# Mutating a minibinder against a predicted metal-binding protein

The target is a predicted metal-binding protein from Methanopyri, or possibly one domain of it.

Target sequence: MPKLNQRGLVELRRELERRLVELLGKPVHVMQLTIFALPCGCVGASLEVRNIVREDAEVFRDHLRDLLREMVKWTLGKEPDLYYARLTPSGYDVVSLTGRVACDECEKNFKGAADVLPL

Starting minibinder: HDPNVPRPIRVSIGGILVPAIVQGNILEIDFTNVGRNVIVEFKDGRLIIEIEGRPDEKLEIPLDEIIVVAVIVRVLPDDDFRVRILFKRPLQ

All structures and binding effects here come from computation, not measurement.

## Val18 to Ile

Q: If the binder carried Val18 to Ile, would its predicted binding get stronger?

A: No, it would stay about the same. Neither side chain makes lasting contact with the target from this spot on strand 2, so the starting design remains the parent.

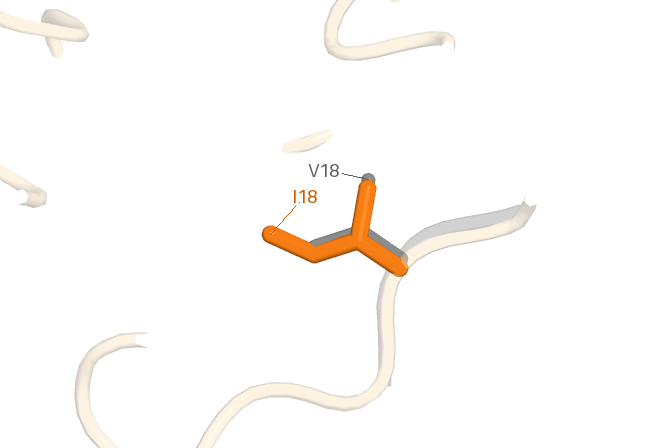
Val18 to Ile, with the old side chain gray, the new one orange, and no target residue (blue in these close-ups) near enough to draw. These views use one predicted model apiece and draw its polar contacts as dashes; the text goes by what most predictions agree on, which may be fewer bonds.

## Arg74 to Tyr

Q: Compared with the parent, does Arg74 to Tyr improve predicted binding?

A: Yes, it improves. On the binder's strand 7, Arg74 rests against target Gln32, while the tyrosine reaches both Gln32 and Thr34.

The strand also slides by two residues, changing its register, or which residues pair across the interface. Backbone hydrogen bonds to target Ala37 and Ile35 pass from binder Val69 and Val71 to Val71 and Val73. The gain may owe as much to this pairing as to the ring. This design becomes the parent.

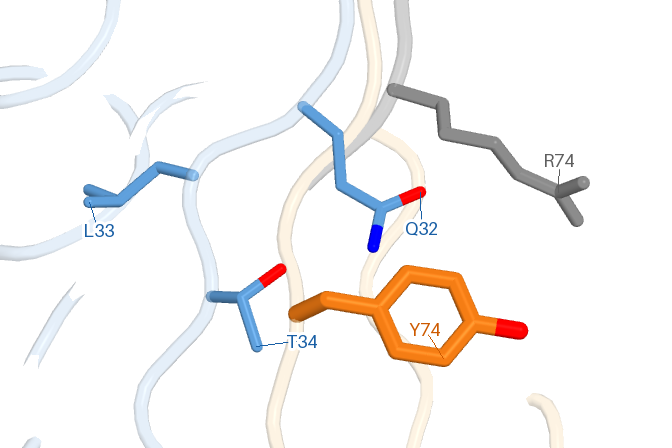
Arg74 to Tyr by target Gln32, Leu33 and Thr34, with the old binder overlaid on the new pose.

## Asn37 to Glu

Q: Is the Asn37 to Glu variant worth pursuing for binding?

A: Not for binding, which is predicted to be essentially unchanged. In this binder loop, asparagine hydrogen-bonds to target Asn5 and the backbone of Gln6 and Arg7. Glutamate keeps only the Asn5 link, and neighboring Val38 lets go of Gln6. A new hydrogen bond from binder Asp79 to Gln6 may help compensate. The parent stays.

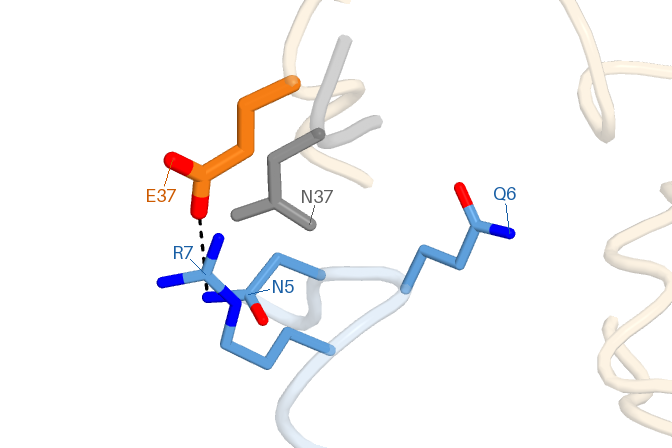
Asn37 to Glu beside target Asn5, Gln6 and Arg7.

## Val38 to Leu and Ile72 to Val

Q: Is Val38 to Leu with Ile72 to Val harmful or helpful?

A: Harmful, the prediction suggests. The pose shifts, and position 38 on strand 4 trades its backbone pairing with target Gln6 for target Leu4, which binder Val40 loses. On strand 7, Ile72 only grazes target Thr34 and Ile35, while valine meets Gln32. The disturbed strand 4 pairing is a plausible cause, though neither mutation is tested alone. Both are dropped.

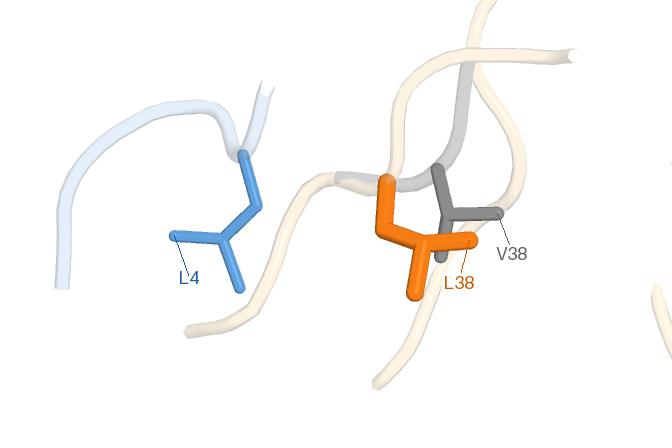
Val38 to Leu near target Leu4, with the old binder overlaid on the new pose.

## Ile39 to Asn

Q: True or false: relative to the parent, Ile39 to Asn would favor binding.

A: False; it is predicted to disfavor binding. Ile39 on strand 4 lies against target Lys3, whereas asparagine hardly reaches it. Lysine's long hydrocarbon stem probably suits a nonpolar neighbor, and isoleucine also favors strands more than asparagine does. A new salt bridge from binder Glu50 to Lys3 is not enough, and Ile39 stays.

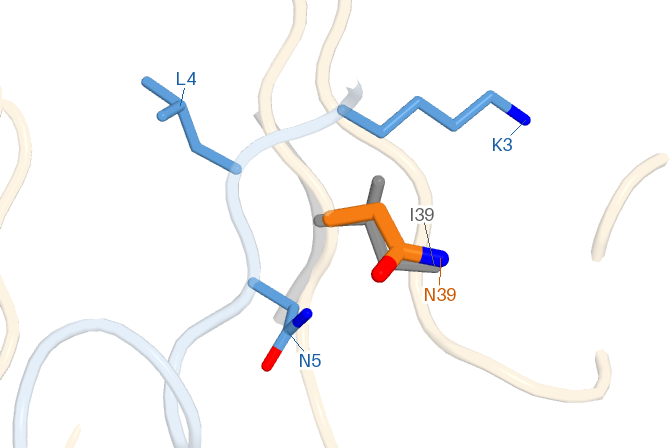
Ile39 to Asn alongside target Lys3, Leu4 and Asn5.

## Val40 to Thr

Q: Does Val40 to Thr weaken or strengthen the binder's grip?

A: It weakens the modelled grip. Threonine keeps valine's backbone pairing with target Leu4 and even adds a hydrogen bond to that backbone. However, binder Asn37 loses its bond to target Asn5, and binder Val38 and Val75 lose packing against Gln6 and Val10. A hydroxyl may be costly to bury on this part of strand 4, even with a partner. Val40 stays.

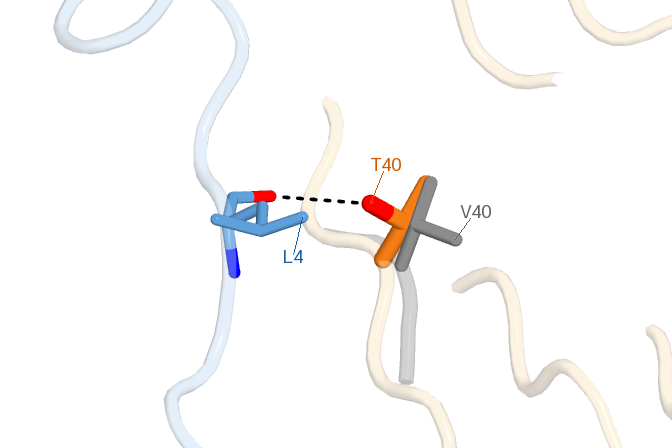
Val40 to Thr next to target Leu4.

## Leu63 to Met and Pro77 to Phe

Q: With Leu63 to Met and Pro77 to Phe, would the binder hold on more tightly?

A: No, predicted binding would stay about the same. Both positions lie in loops. Methionine, like leucine, only skims the target around Ala37 and Pro39, and phenylalanine gives up proline's contact with target Met31. Strand 7 slips back to its starting register, and the contacts do not explain why this costs nothing. The parent is kept.

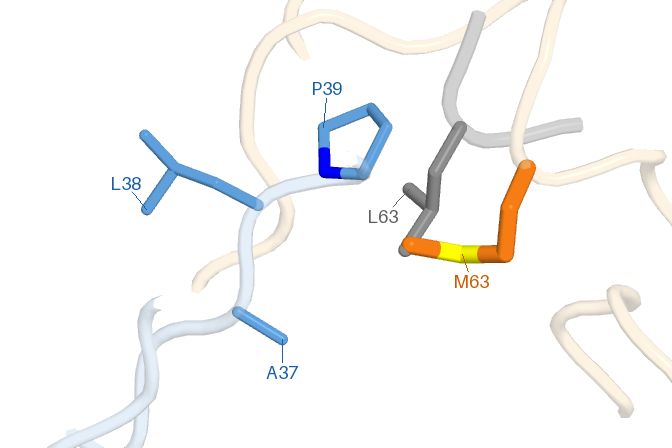
Leu63 to Met near target Ala37, Leu38 and Pro39.

## Arg36 to His and Pro77 to Glu

Q: Does the version with Arg36 to His and Pro77 to Glu bind better than the parent?

A: Yes, predicted binding improves. Loop position 36 only brushes target Gln6 either way. Glu77 keeps proline's packing against target Met31 and adds a backbone hydrogen bond to it, extending the strand pairing. Proline has no backbone NH to donate, so removing it plausibly helps, although Phe77 makes no such bond in its shifted pose. The mutations share the credit and both enter the new parent.

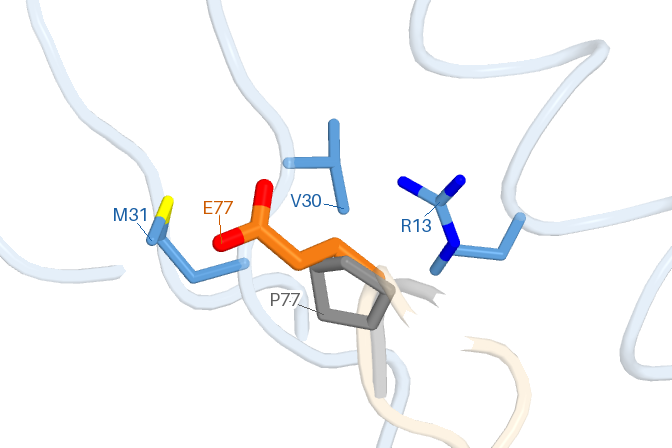
Pro77 to Glu among target Arg13, Val30 and Met31.

## Glu41 to Gln and Ala70 to Val

Q: Is Glu41 to Gln with Ala70 to Val worth pursuing?

A: No, it is predicted to bind worse. Gln41 on strand 4 still leans on target Lys3, but lacks the negative charge that complements it. On strand 7, position 70 moves from the fringe of target Ala37 and Leu38 to the fringe of Thr34 to Phe36 as the starting register returns. Either the lost charge or the bulkier valine could be responsible, and neither mutation is kept.

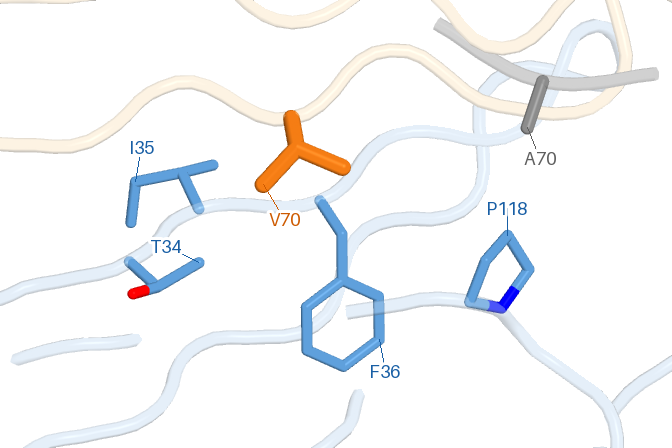
Ala70 to Val near target Thr34, Ile35 and Phe36, with the old binder overlaid on the new pose.

## Val68 to Leu and Val69 to Asp

Q: Is Val68 to Leu with Val69 to Asp harmful or helpful?

A: Very harmful, according to the prediction. Binder Val68 and Glu65 sit against target Pro39 in the parent; now Leu68 scarcely reaches it and Glu65 loses contact. Asp69 puts a charge, and a poor strand former, at the start of strand 7 beside nonpolar target Ala37 and Leu38. That mismatch could explain the large drop, but the leucine may contribute. Both are discarded.

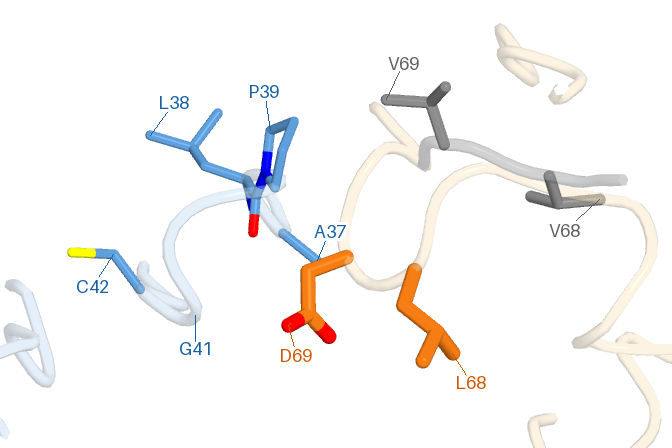
Val68 to Leu and Val69 to Asp by target Ala37, Leu38 and Pro39, with the old binder overlaid on the new pose.

## Val73 to Phe

Q: True or false: Val73 to Phe would favor binding over the parent.

A: False; predicted binding declines. Val73, midway along strand 7, pairs its backbone with target Ile35. Phenylalanine pairs with Leu33 instead and lays its ring against Val10 and Arg13 on the target's helix, where Val73 sits in the starting design. The ring may be too large for the parent's register. Val73 stays.

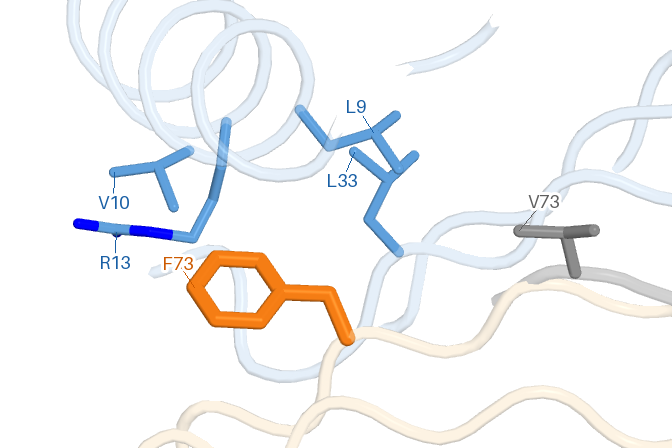
Val73 to Phe among target Leu9, Val10, Arg13 and Leu33, with the old binder overlaid on the new pose.

## Glu65 to Ala and Val68 to Arg

Q: Does Glu65 to Ala with Val68 to Arg weaken or strengthen the grip?

A: It weakens the predicted grip. Both original loop residues press against target Pro39. The short alanine makes no lasting contact, arginine moves to target Leu38, and strand 7 falls back to its starting register. Packing around Pro39 may help hold the strand in place, though the two effects cannot be separated. The parent stands.

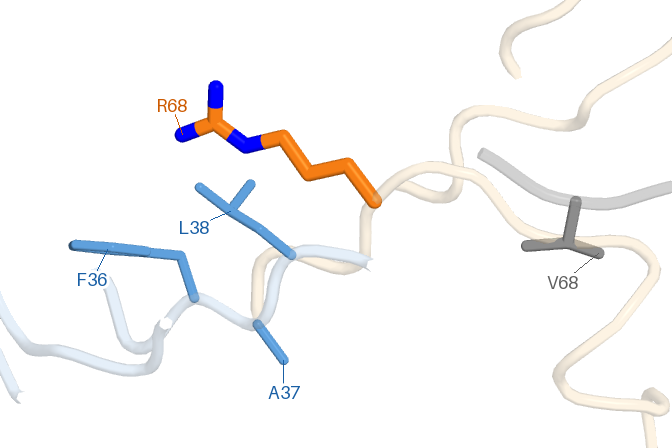
Val68 to Arg near target Phe36, Ala37 and Leu38, with the old binder overlaid on the new pose.

## Ile66 to Asp and Tyr74 to Arg

Q: If the binder carried Ile66 to Asp and Tyr74 to Arg, would binding get stronger?

A: Yes, it is predicted to get stronger. Loop position 66 stays clear of the target. Arg74 gives up tyrosine's contact with target Thr34 but hydrogen-bonds to Gln32, while binder Ile72 takes over Thr34 and Ala70 settles against target Leu38.

Arginine is the starting residue, but this time the strand keeps its shifted register, so tyrosine is not needed to maintain it here. Asp66 could be helping indirectly. Both mutations are carried into the new parent.

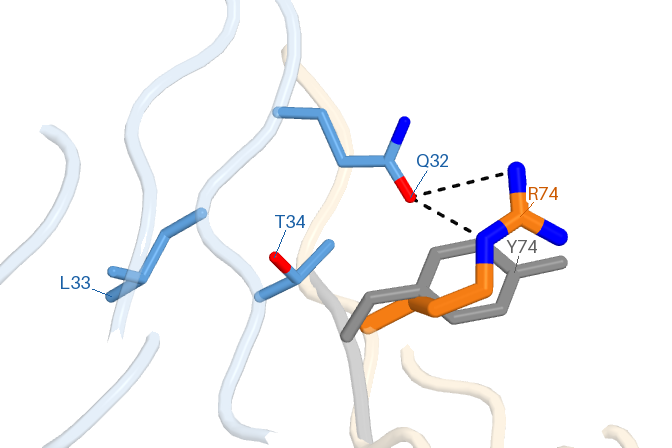
Tyr74 to Arg beside target Gln32, Leu33 and Thr34.

## Asp64 to Ser and Asp80 to Glu

Q: Compared with the parent, do Asp64 to Ser and Asp80 to Glu improve binding?

A: No, predicted binding is on a par. Loop position 64 remains at the edge of target Pro39, and position 80 on strand 8 has no lasting target contact. Salt bridges from binder Glu52 to target Arg7 and from binder Asp79 to target Arg13 disappear without evident cost. The parent is retained.

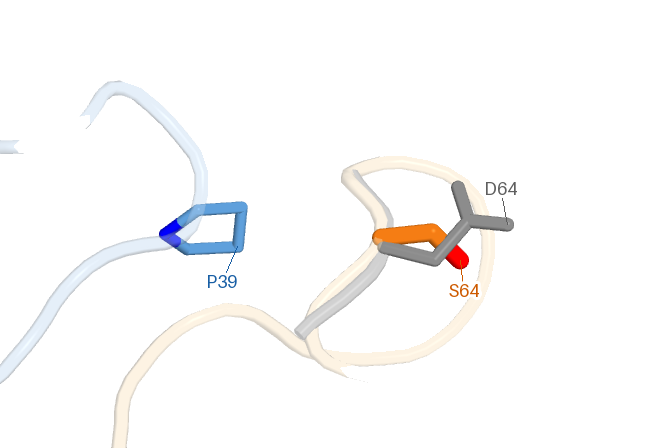
Asp64 to Ser near target Pro39.

## Asp64 to Ser and Val68 to Glu

Q: Is the variant with Asp64 to Ser and Val68 to Glu worth pursuing?

A: No, it binds worse in the model. Ser64 drifts from target Pro39, and Glu68, like valine in this parent, only grazes it. Binder Glu65 loses Pro39, and binder Asn37 loses its bond to target Asn5. Since Ser64 is tolerated in the previous design, Glu68 is the likelier cause, perhaps through added negative charge in an already acidic loop. Neither is kept.

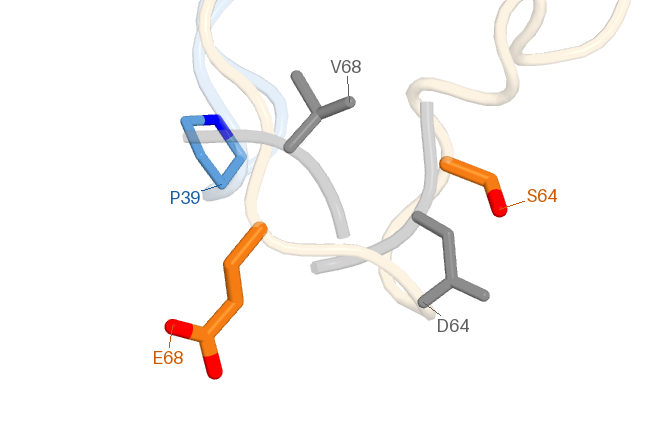
Asp64 to Ser and Val68 to Glu around target Pro39.

## Arg74 to Ile

Q: Is Arg74 to Ile harmful or helpful?

A: Neither, going by the prediction. Isoleucine cannot make arginine's hydrogen bond to target Gln32, but it covers both Gln32 and Thr34. Packing seems able to substitute for the polar contact, making this strand 7 position fairly permissive. Arg74 stays.

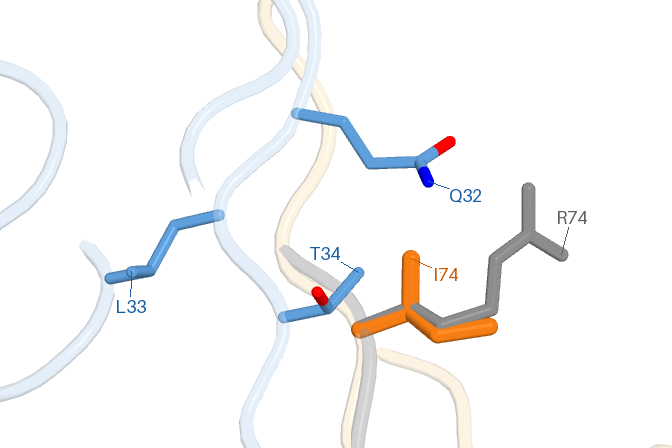
Arg74 to Ile facing target Gln32, Leu33 and Thr34.

## Phe42 to Ile and Ile72 to Met

Q: True or false: Phe42 to Ile with Ile72 to Met would favor binding.

A: False; predicted binding is unaffected. Ile42 on strand 4 keeps the contacts with target Met1 and Ala37, and Met72 on strand 7 keeps target Thr34. These sites appear to accept more than one hydrophobic shape. The parent is unchanged.

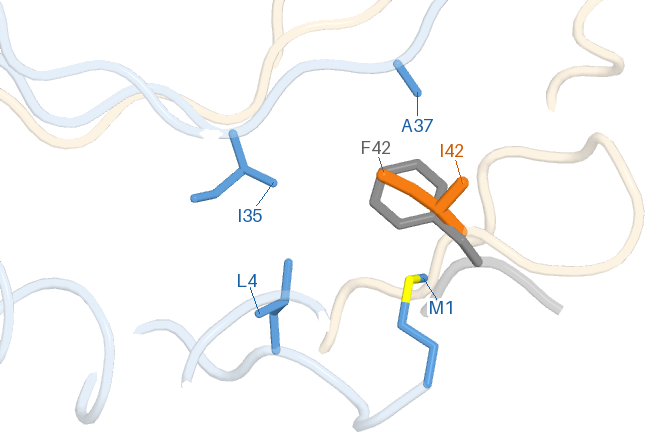
Phe42 to Ile among target Met1, Leu4, Ile35 and Ala37.

## Asp64 to Glu

Q: Does Asp64 to Glu weaken or strengthen the grip?

A: Neither; the computed grip is essentially unchanged. The longer side chain has the same charge and still only brushes target Pro39 from its loop. The mutation is not kept.

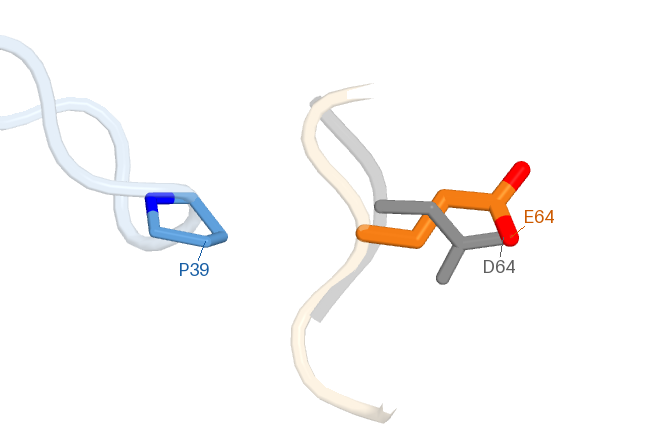
Asp64 to Glu close to target Pro39.

## The final design and what the target wants

The best design comes from the Ile66 to Asp and Tyr74 to Arg step. Overall it differs from the start by Arg36 to His, Ile66 to Asp and Pro77 to Glu. It is predicted to bind far better than the start, with a confidently modelled interface.

Final sequence: HDPNVPRPIRVSIGGILVPAIVQGNILEIDFTNVGHNVIVEFKDGRLIIEIEGRPDEKLEIPLDEDIVVAVIVRVLEDDDFRVRILFKRPLQ

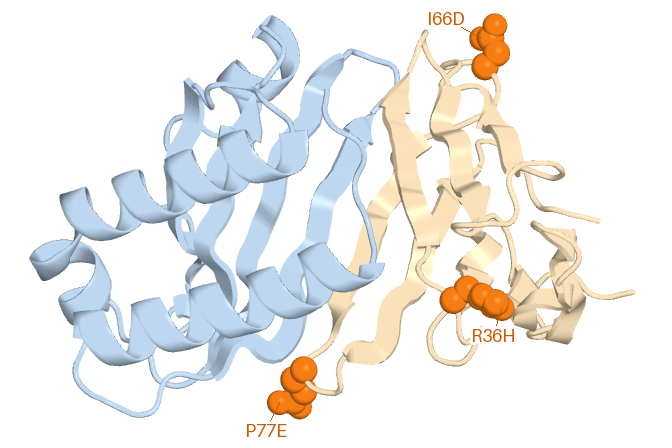
The final complex, with the target pale blue, the binder pale orange and the side chains that differ from the start as orange spheres.

The predictions favor backbone pairing along two stretches of the target. Binder Val38 and Val40 pair with target Gln6 and Leu4, while binder Val71, Val73, Val75 and Glu77 pair with target Ala37, Ile35, Leu33 and Met31. Compact, nonpolar, branched side chains appear to suit positions 38 to 40 and 73, and position 77 seems to benefit from a free backbone NH.

Around these strands, binder Val75 and Phe81 cover the target's helix near Leu9, and binder Glu52 and Asp79 meet its arginines, though those salt bridges are not all essential. Binder Glu65 rests against target Pro39. Positions 42 and 72 accept other hydrophobic residues, 74 takes arginine or isoleucine, and 18 and 64 tolerate the changes tried.

The predictions argue against polar residues at 39 and 40 and a bulky ring at 73. With less certainty, since these mutations come in pairs, they also discourage replacing Val38 or Val68 and, most sharply, placing aspartate at 69 beside the target's nonpolar Ala37 and Leu38.